Researcher: The target is a bacterial TOBE domain protein, with this sequence: MKLSARNILAGKVTAVETGNVTTHVKIDIGGTVVTASITNEAAADLALKVGDEACAIIKASDVIVGKN

The binder is an antibody Fv, which starts as: VH: QVQLVQSGAEVKKPGASVKVSCKASGYTFTNGKIHWVRQAPGQGLEWMGYIWPATGDTKYAQNFQDRVTMTRDTSISTAYMELSRLRSDDTAVYYCARTPVFFANYEEVYWGQGTTVTVSS VL: DIVMSQSPSSLSASVGDRVTITCKSSQSLLLKEDNLSWLAWYQQKPGKSPKLLIYWADNLKSGVPDRFSGSGSGTDFTLTISSLQPEDFATYYCQQFWFTLTFGQGTKLEIK

Structure prediction before any mutation:
């Protein structure tokens, strides 16, 4: 099965910052950092640690294009 | 047109080092990883490690960890692999390969032509 | 570490034959978040660089003939050549591509 309209960005976890309800995860995708906000349960299920190889997966419909 | 052009064949003695270059053109060099993969005569493909050109970050296969160094020069879009303390069983063809950051476009993997390294006394 | 095992190690076949090569991964290559298996198939001819045929287990790379197809998910994968052509005699590798690259040991396809 093919899934279209997805941005699958290979990266390395550079920060895992656990808050009360959510965990903020920073992923370096080859020199640029993407920030994700996921539930604490999701972060625990993935066993995220700084240095882990991970993907930022972004639905194309969630990307906002800005131009001056 | 995307190309990865590697340096020429090398003949080395045991104990020496070899440094193979891989010059990229036709795409943004910092957009993707450069892997190094070798193939001994009559054998399969063996992954040695990768480098992220944008950051210089590396990961090495365990059996090469203490002998391999991967570097790059972004100003000339070139990646390097250096293997030290060469042995006769390091005789192989060494390939560089680019894999994209954007994994949805994984078909945009590109391979260099290979560099033959012969280690003999 | 992920281990990739191919079967058979070598195979003799004639032009026009249907050929099936299998690959097994020691760990599931299925990432549930994208529902994709991170597996590729390569062809390599003597003296040449490996050539990508299939990625995401069943996605044919553009320009590759449609007699090549891939199937499977998770740990078990198959490459099929539906009607063998003279240019298809080569060595075939499966490969996982979750960040590192791990190759199967290869399947050498020889002319009978």
């Amino acid at each position: 099965m093919k899934l279209s309209a997805r941005n699958i960005l290979a990266g390395k976890v550079t920060a895992v910052e656990t808050g009360n309800v959510t965990t903020h995860v920073k992923i370096d995708i080859g020199g640029t950092v993407v920030t994700a906000s996921i539930t604490n349960e999701a972060a625990a299920d993935l066993a995220l640690k700084v240095g882990d190889e991970a993907c930022a997966i972004i639905k194309a419909s969630d990307v906002i294009v800005g131009k001056n | 047109q995307v190309q990865l052009v590697q340096s020429g064949a090398e003949v080395k003695k045991p104990g020496a080092s070899v440094k193979v270059s891989c010059k990229a053109s036709g795409y943004t060099f910092t957009n993707g990883k450069i892997h190094w993969v070798r193939q001994a005569p009559g054998q399969g493909l063996e992954w040695m490690g990768y480098i992220w050109p944008a950051t210089g970050d590396t990961k090495y296969a365990q059996n090469f960890q203490d002998r391999v160094t991967m570097t790059r020069d972004t100003s000339i879009s070139t990646a390097y692999m250096e293997l030290s303390r060469l042995r006769s069983d390091d005789t192989a063809v060494y390939y560089c390969a680019r894999t994209p950051v954007f994994f949805a476009n994984y078909e945009e993997v590109y391979w260099g032509q290979g560099t033959t390294v012969t280690v003999s006394s | 570490d992920i281990v990739m095992s191919q079967s058979p190690s070598s195979l003799s076949a004639s032009v026009g034959d249907r050929v099936t090569i299998t690959c097994k991964s020691s760990q599931s290559l299925l990432l549930k978040e994208d529902n994709l298996s991170w597996l590729a198939w390569y062809q390599q001819k003597p003296g040449k660089s490996p050539k990508l045929l299939i990625y995401w287990a069943d996605n044919l790379k553009s320009g590759v003939p449609d007699r090549f197809s891939g199937s499977g998910s998770g740990t078990d994968f198959t490459l099929t050549i539906s009607s063998l052509q003279p240019e298809d005699f080569a060595t075939y590798y499966c490969q996982q591509f979750w960040f590192t690259l791990t190759f199967g040991q290869g399947t050498k396809l020889e002319i009978k």

How does it sit on the target?

Modeller: The prediction cannot place it with any confidence. All structures and outcomes here are computed, so each verdict comes from a prediction rather than an experiment. HC and LC mark the binder's heavy and light chains, each numbered sequentially. Every mutant is made from the current lead and compared with it, beginning with the starting design.

Researcher: What does LC N59S do, in CDR-L2?

Modeller: It comes out level with the start and is not kept. Serine is shorter than asparagine but still polar. Neither version has a reliable placement, so no contacts can be assigned.

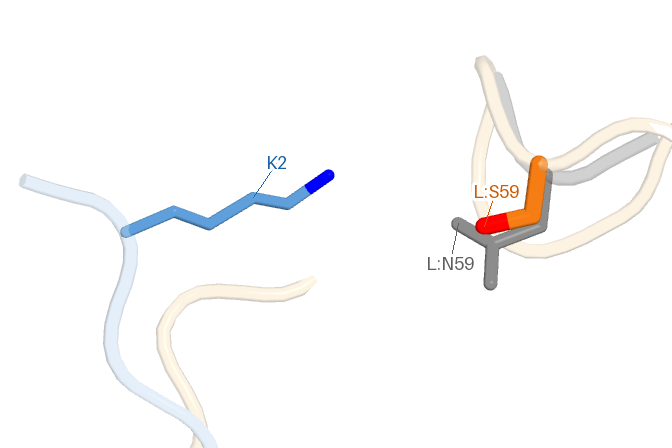
LC N59S is shown with target K2, with the old side chain in gray, the new one in orange and the target in blue. Only one of the repeated predictions is pictured each time, with dashes for its possible hydrogen bonds; the discussion ignores those that don't recur across predictions.

Researcher: And histidine there, LC N59H?

Modeller: The prediction is again essentially unchanged. A larger polar ring leaves the binder's position just as uncertain, and LC N59 stays.

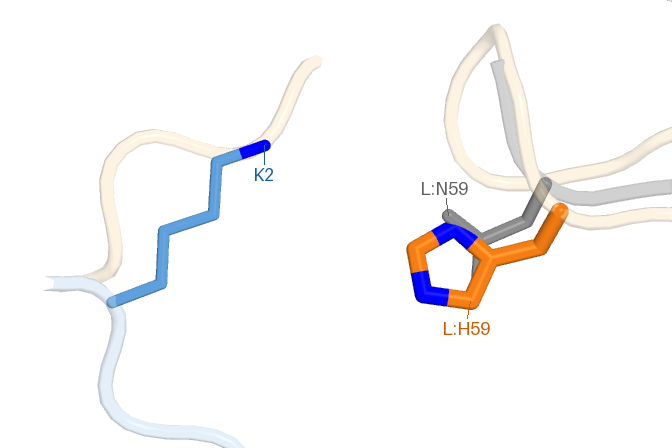
LC N59H is shown with target K2.

Researcher: What about LC L31I, in CDR-L1?

Modeller: It ties with the start, so leucine remains. Isoleucine moves the branch closer to the backbone while keeping the same size and hydrophobicity, and the complex is still unresolved.

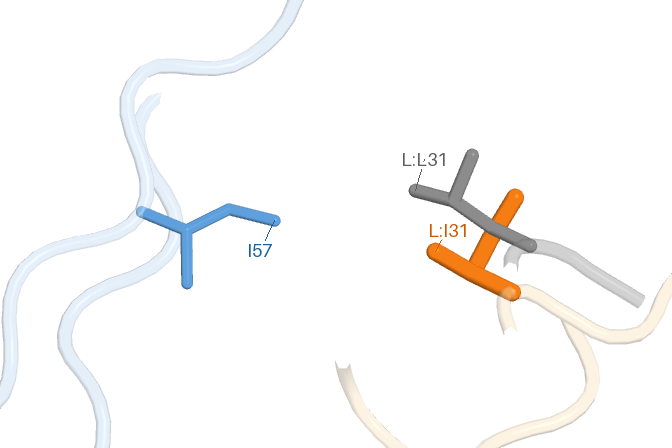
LC L31I is shown with target I57.

Researcher: How does LC F99Y fare, in CDR-L3?

Modeller: It comes out behind in the prediction and is dropped. Tyrosine adds a hydroxyl, which can be costly to bury, but there is no dependable structure to support that explanation.

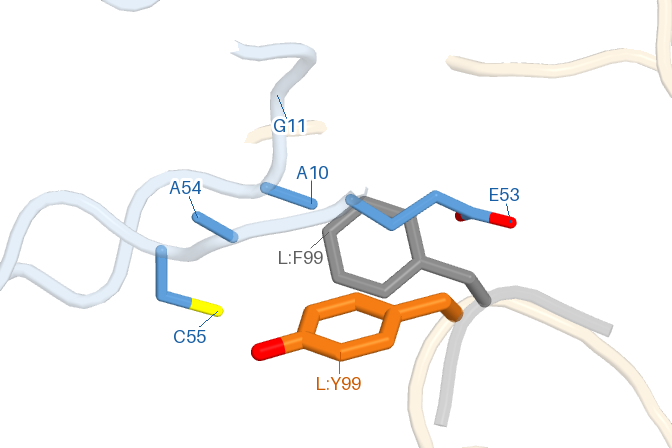
LC F99Y is shown with target A10, G11, E53, A54 and C55.

Researcher: And LC F99L?

Modeller: This is also predicted to destabilize the complex, and phenylalanine stays. Leucine is hydrophobic but smaller and not flat, so shape may matter here, although the contacts remain unknown.

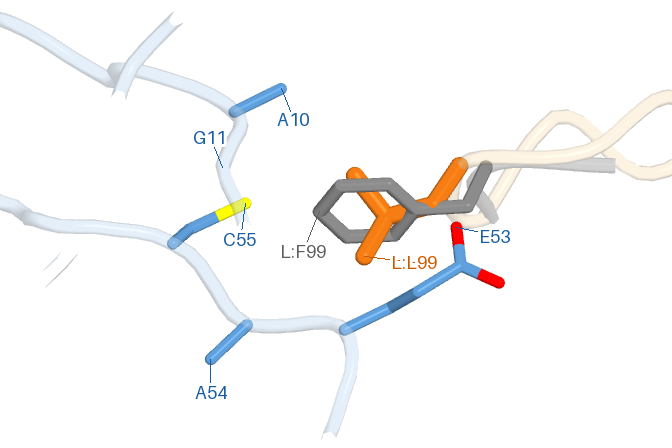
LC F99L is shown with target A10, G11, E53, A54 and C55.

Researcher: What happens with HC T55V, in CDR-H2?

Modeller: It makes no clear difference and is not retained. Replacing threonine's hydroxyl with a methyl preserves the branched shape, and the binder still has no settled position.

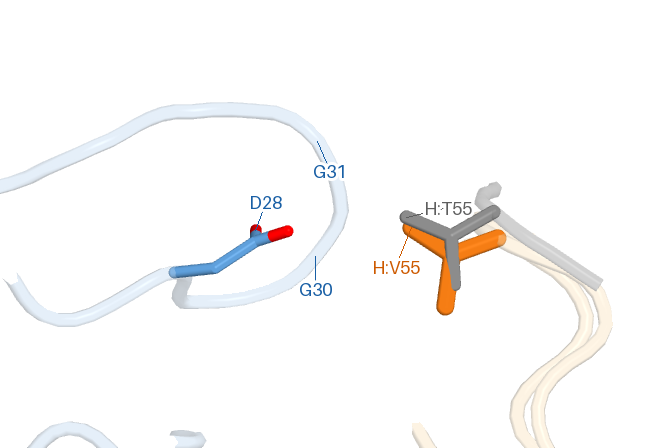
HC T55V is shown with target D28, G30 and G31.

Researcher: What about LC D34V, in CDR-L1?

Modeller: It comes out far ahead in the prediction and becomes the current lead. The binder now takes a defined position, with LC V34 against target R6 and I57, both on strands. Valine can fit against isoleucine and the hydrocarbon stretch of arginine, whereas aspartate would have to shed water from its charge. That is a plausible reason for the gain, though aspartate's own contacts are unknown.

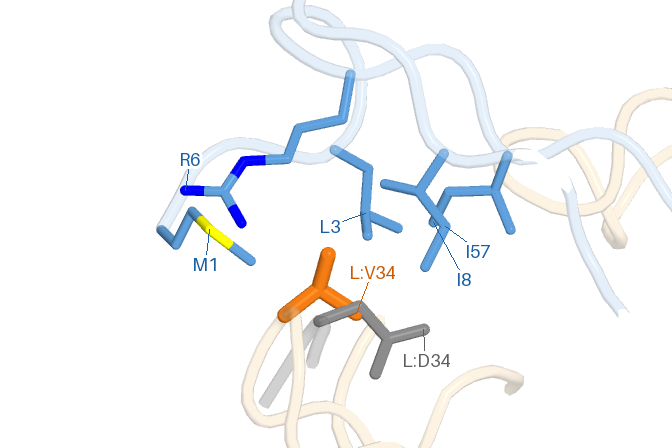
LC D34V is shown with target M1, L3, R6, I8 and I57.

Researcher: With that valine in place, what does LC F99N do?

Modeller: The mutant falls behind in the prediction and is set aside. LC F99 spreads across target A10, G11, E53, A54 and C55, while asparagine reaches only E53, with which it forms a hydrogen bond. Elsewhere, HC K33 gains a salt bridge to target E53, LC W98 also meets E53, and HC V101 meets target L9, but HC A104 loses target I8. These additions apparently cannot replace the ring's broad coverage.

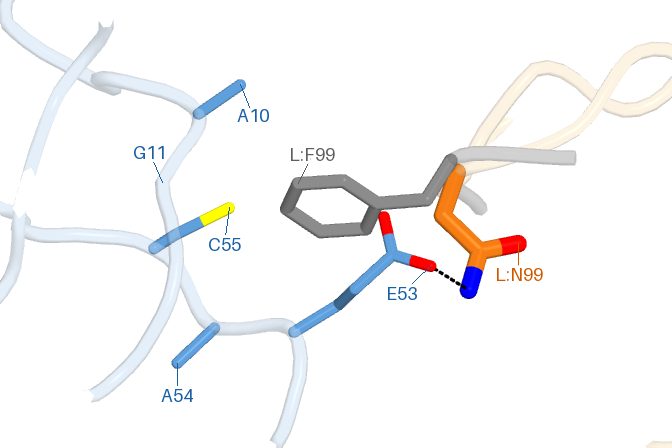
LC F99N is shown with target A10, G11, E53, A54 and C55.

Researcher: How about LC L31W?

Modeller: It is predicted to destabilize the complex greatly, so the current lead stands. LC L31 rests against target I57, and with tryptophan the binder can no longer be placed reliably. The double ring is probably too bulky here. Isoleucine's neutral result fits a size limit, though it comes from a design with no settled position.

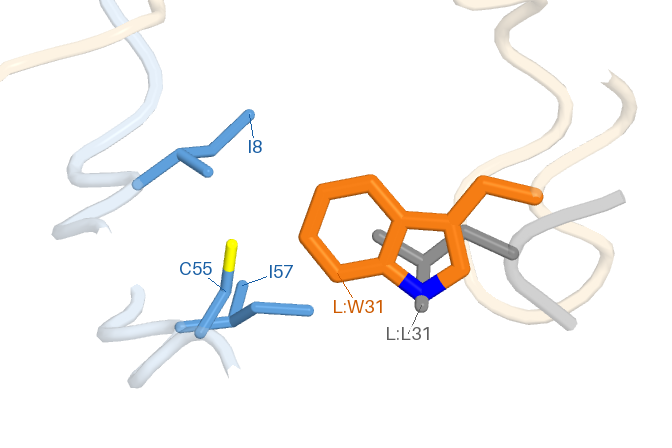
LC L31W is shown with target I8, C55 and I57.

Researcher: What does LC F99K give?

Modeller: It comes out behind and is not kept. Lysine retains only the contact with target E53, without forming a salt bridge. HC K33 makes that bridge and HC W52 reaches target I29, but HC A104 loses target I8 and LC L36 loses target M1. With tyrosine, leucine, asparagine and lysine all trailing, this patch seems to prefer a flat, wholly nonpolar ring.

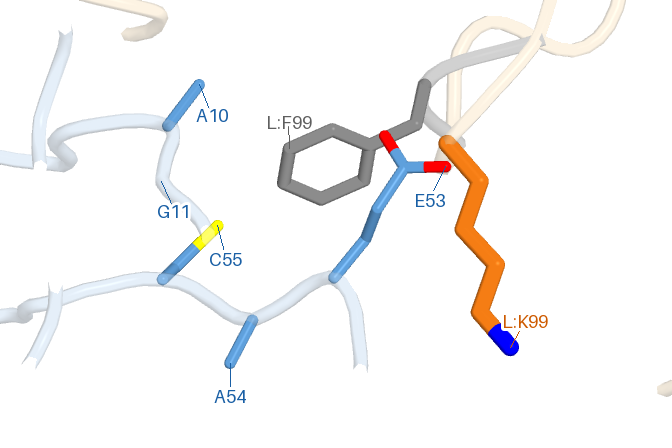
LC F99K is shown with target A10, G11, E53, A54 and C55.

Researcher: And HC F103I, in CDR-H3?

Modeller: The prediction puts it on a par with the current lead, which keeps phenylalanine. Both residues make a backbone hydrogen bond to the backbone of target I8 and lie against target I8 and A10. Isoleucine gives up target C55, and LC W98 loses target A54 and C55. The preserved contacts may be the more important ones.

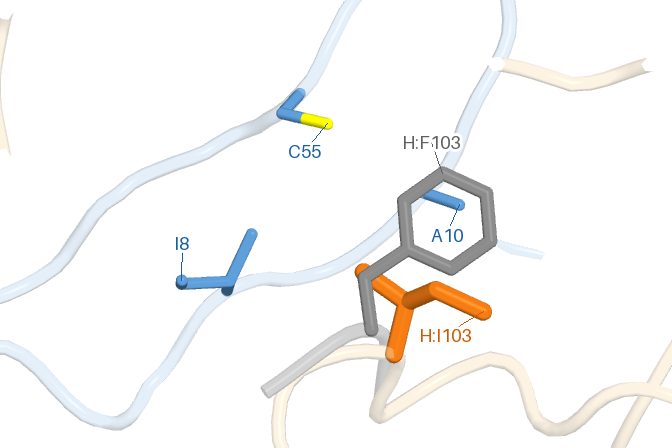
HC F103I is shown with target I8, A10 and C55.

Researcher: What about HC A54L, in CDR-H2?

Modeller: Leucine is predicted to destabilize the complex, so alanine stays. HC A54 fits against G30 in a target loop, whereas leucine only grazes target G30 and G31. HC W52 also trades target A10 for I29. Glycine allows a close approach to the backbone, and a longer side chain may hold the two loops apart.

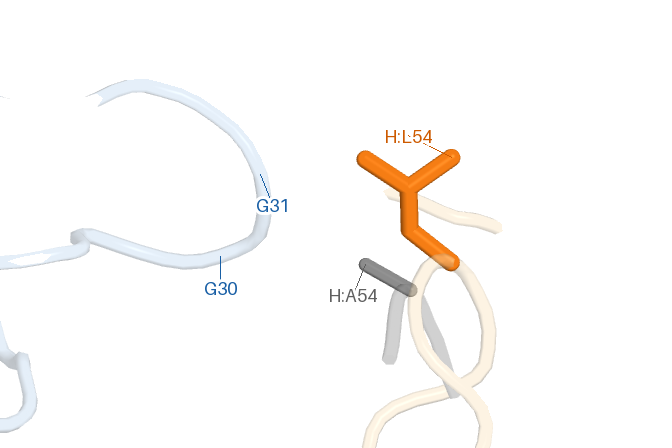
HC A54L is shown with target G30 and G31.

Researcher: How does HC K33F do, in CDR-H1?

Modeller: It is predicted to stabilize the complex and joins LC D34V in the current lead. The lysine has no consistent target contact in the previous lead, while phenylalanine covers target A10. HC W52 gains target G11 and I29, and LC W98 gains target E53. In exchange, HC V101 loses target I29, LC L36 loses target M1, and LC F99 loses target G11. A ring likely suits the methyl of target A10 better than a flexible, charged chain does.

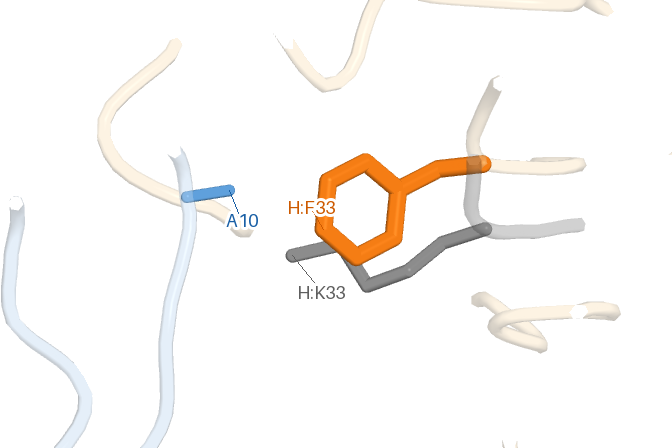
HC K33F is shown with target A10.

Researcher: What does HC F103I do in this background?

Modeller: It comes out even again and is not adopted. The backbone bond to target I8 and the packing against I8 and A10 persist, while the contact with target C55 goes. HC Y50 adds a hydrogen bond to target K12, and HC W52 reaches target K12 and D28, without any clear net benefit.

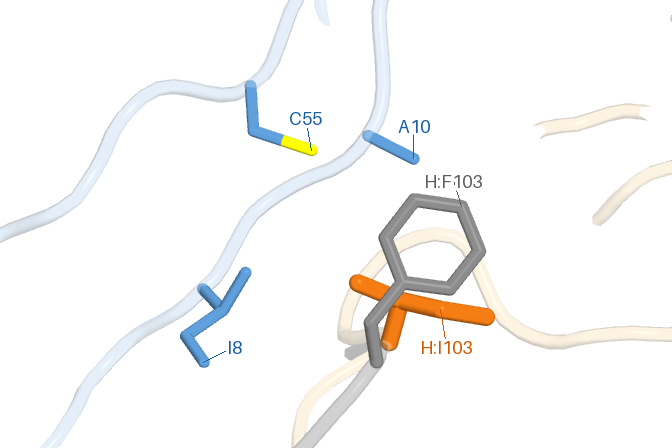
HC F103I is shown with target I8, A10 and C55.

Researcher: What about HC V101I + LC W98F, in CDR-H3 and CDR-L3?

Modeller: Together they leave the prediction about where it is, and neither is taken forward from this mutant. HC I101 keeps valine's backbone hydrogen bond with target A10 and adds packing against it. LC W98 lies across target E53, A54 and C55, whereas the smaller phenylalanine only brushes E53 and C55. The substitutions could offset each other, or both could be neutral.

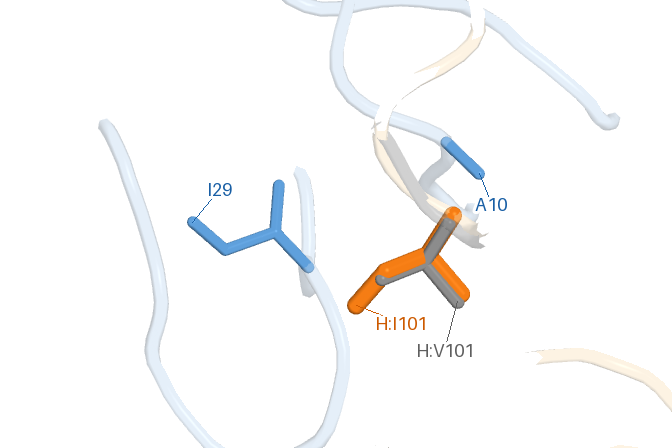
HC V101I is shown with target A10 and I29.

Researcher: And HC T55V on the current lead?

Modeller: It is neither ahead nor behind, so threonine stays. Both side chains sit against target G30, which suggests that their shared shape matters more than the hydroxyl.

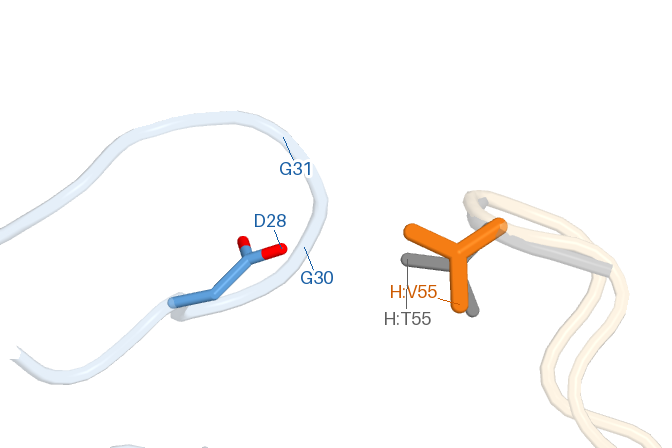
HC T55V is shown with target D28, G30 and G31.

Researcher: How does HC F102N + LC W98F fare?

Modeller: This pair comes out ahead in the prediction, and both substitutions are kept. In CDR-H3, HC F102 contacts only target L9. Asparagine keeps that contact, lies against target N7, and forms hydrogen bonds to N7 and the backbone of target I8. A small amide seems well suited to the polar groups along this strand. LC F98 again replaces tryptophan's packing against target E53, A54 and C55 with a glancing touch on E53 and C55. The new hydrogen bonds could explain the gain, but neither substitution appears alone, so the credit belongs to the pair.

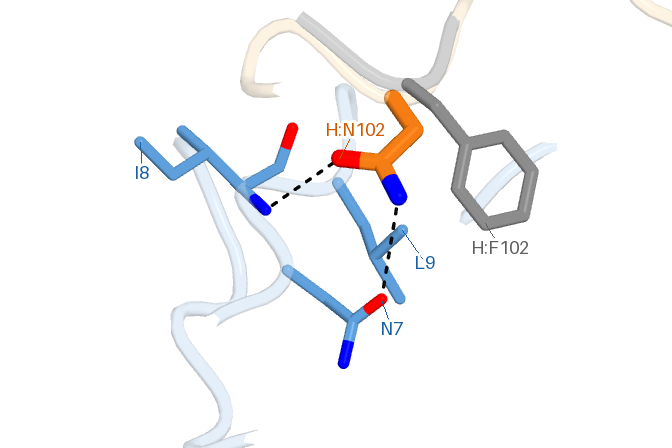
HC F102N is shown with target N7, I8 and L9.

Researcher: Which design ranks highest overall?

Modeller: The one carrying HC K33F + HC F102N + LC D34V + LC W98F. It comes out far ahead of the start, and its interface is confidently predicted. Its sequence is: VH: QVQLVQSGAEVKKPGASVKVSCKASGYTFTNGFIHWVRQAPGQGLEWMGYIWPATGDTKYAQNFQDRVTMTRDTSISTAYMELSRLRSDDTAVYYCARTPVNFANYEEVYWGQGTTVTVSS VL: DIVMSQSPSSLSASVGDRVTITCKSSQSLLLKEVNLSWLAWYQQKPGKSPKLLIYWADNLKSGVPDRFSGSGSGTDFTLTISSLQPEDFATYYCQQFFFTLTFGQGTKLEIK

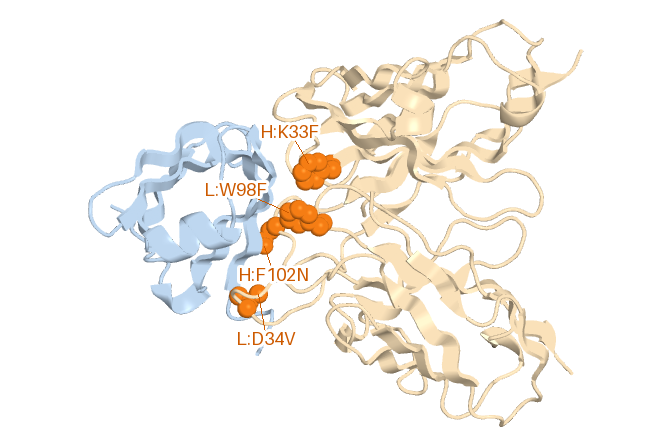
The final complex is shown with the target in pale blue, the binder in pale orange and the side chains that differ from the start as orange spheres.

Researcher: So what does this target want from a binder?

Modeller: The predictions favor hydrogen bonds along the target strand from N7 to A10, surrounded by closely fitted nonpolar side chains. HC V101 and HC F103 bond through their backbones to target A10 and I8, and HC 103 accepts either phenylalanine or isoleucine. Between them, HC N102 supplies a hydrogen-bonding amide, favored together with LC F98.

Aromatic rings at HC F33, HC W52 and LC F99 cover the area around target A10. Near target I57, the preference is for modest aliphatic side chains, as at LC L31 and LC V34. The target's G30 loop suits a small residue at HC 54 and either threonine or valine at HC 55. Charged residues have specific partners in the final model, with HC D57 bridging to target K12 and HC K59 to target E53.

The predictions argue against aspartate at LC 34, extra bulk at LC 31 or HC 54, and replacing phenylalanine at LC 99, even with a residue that gains a hydrogen bond.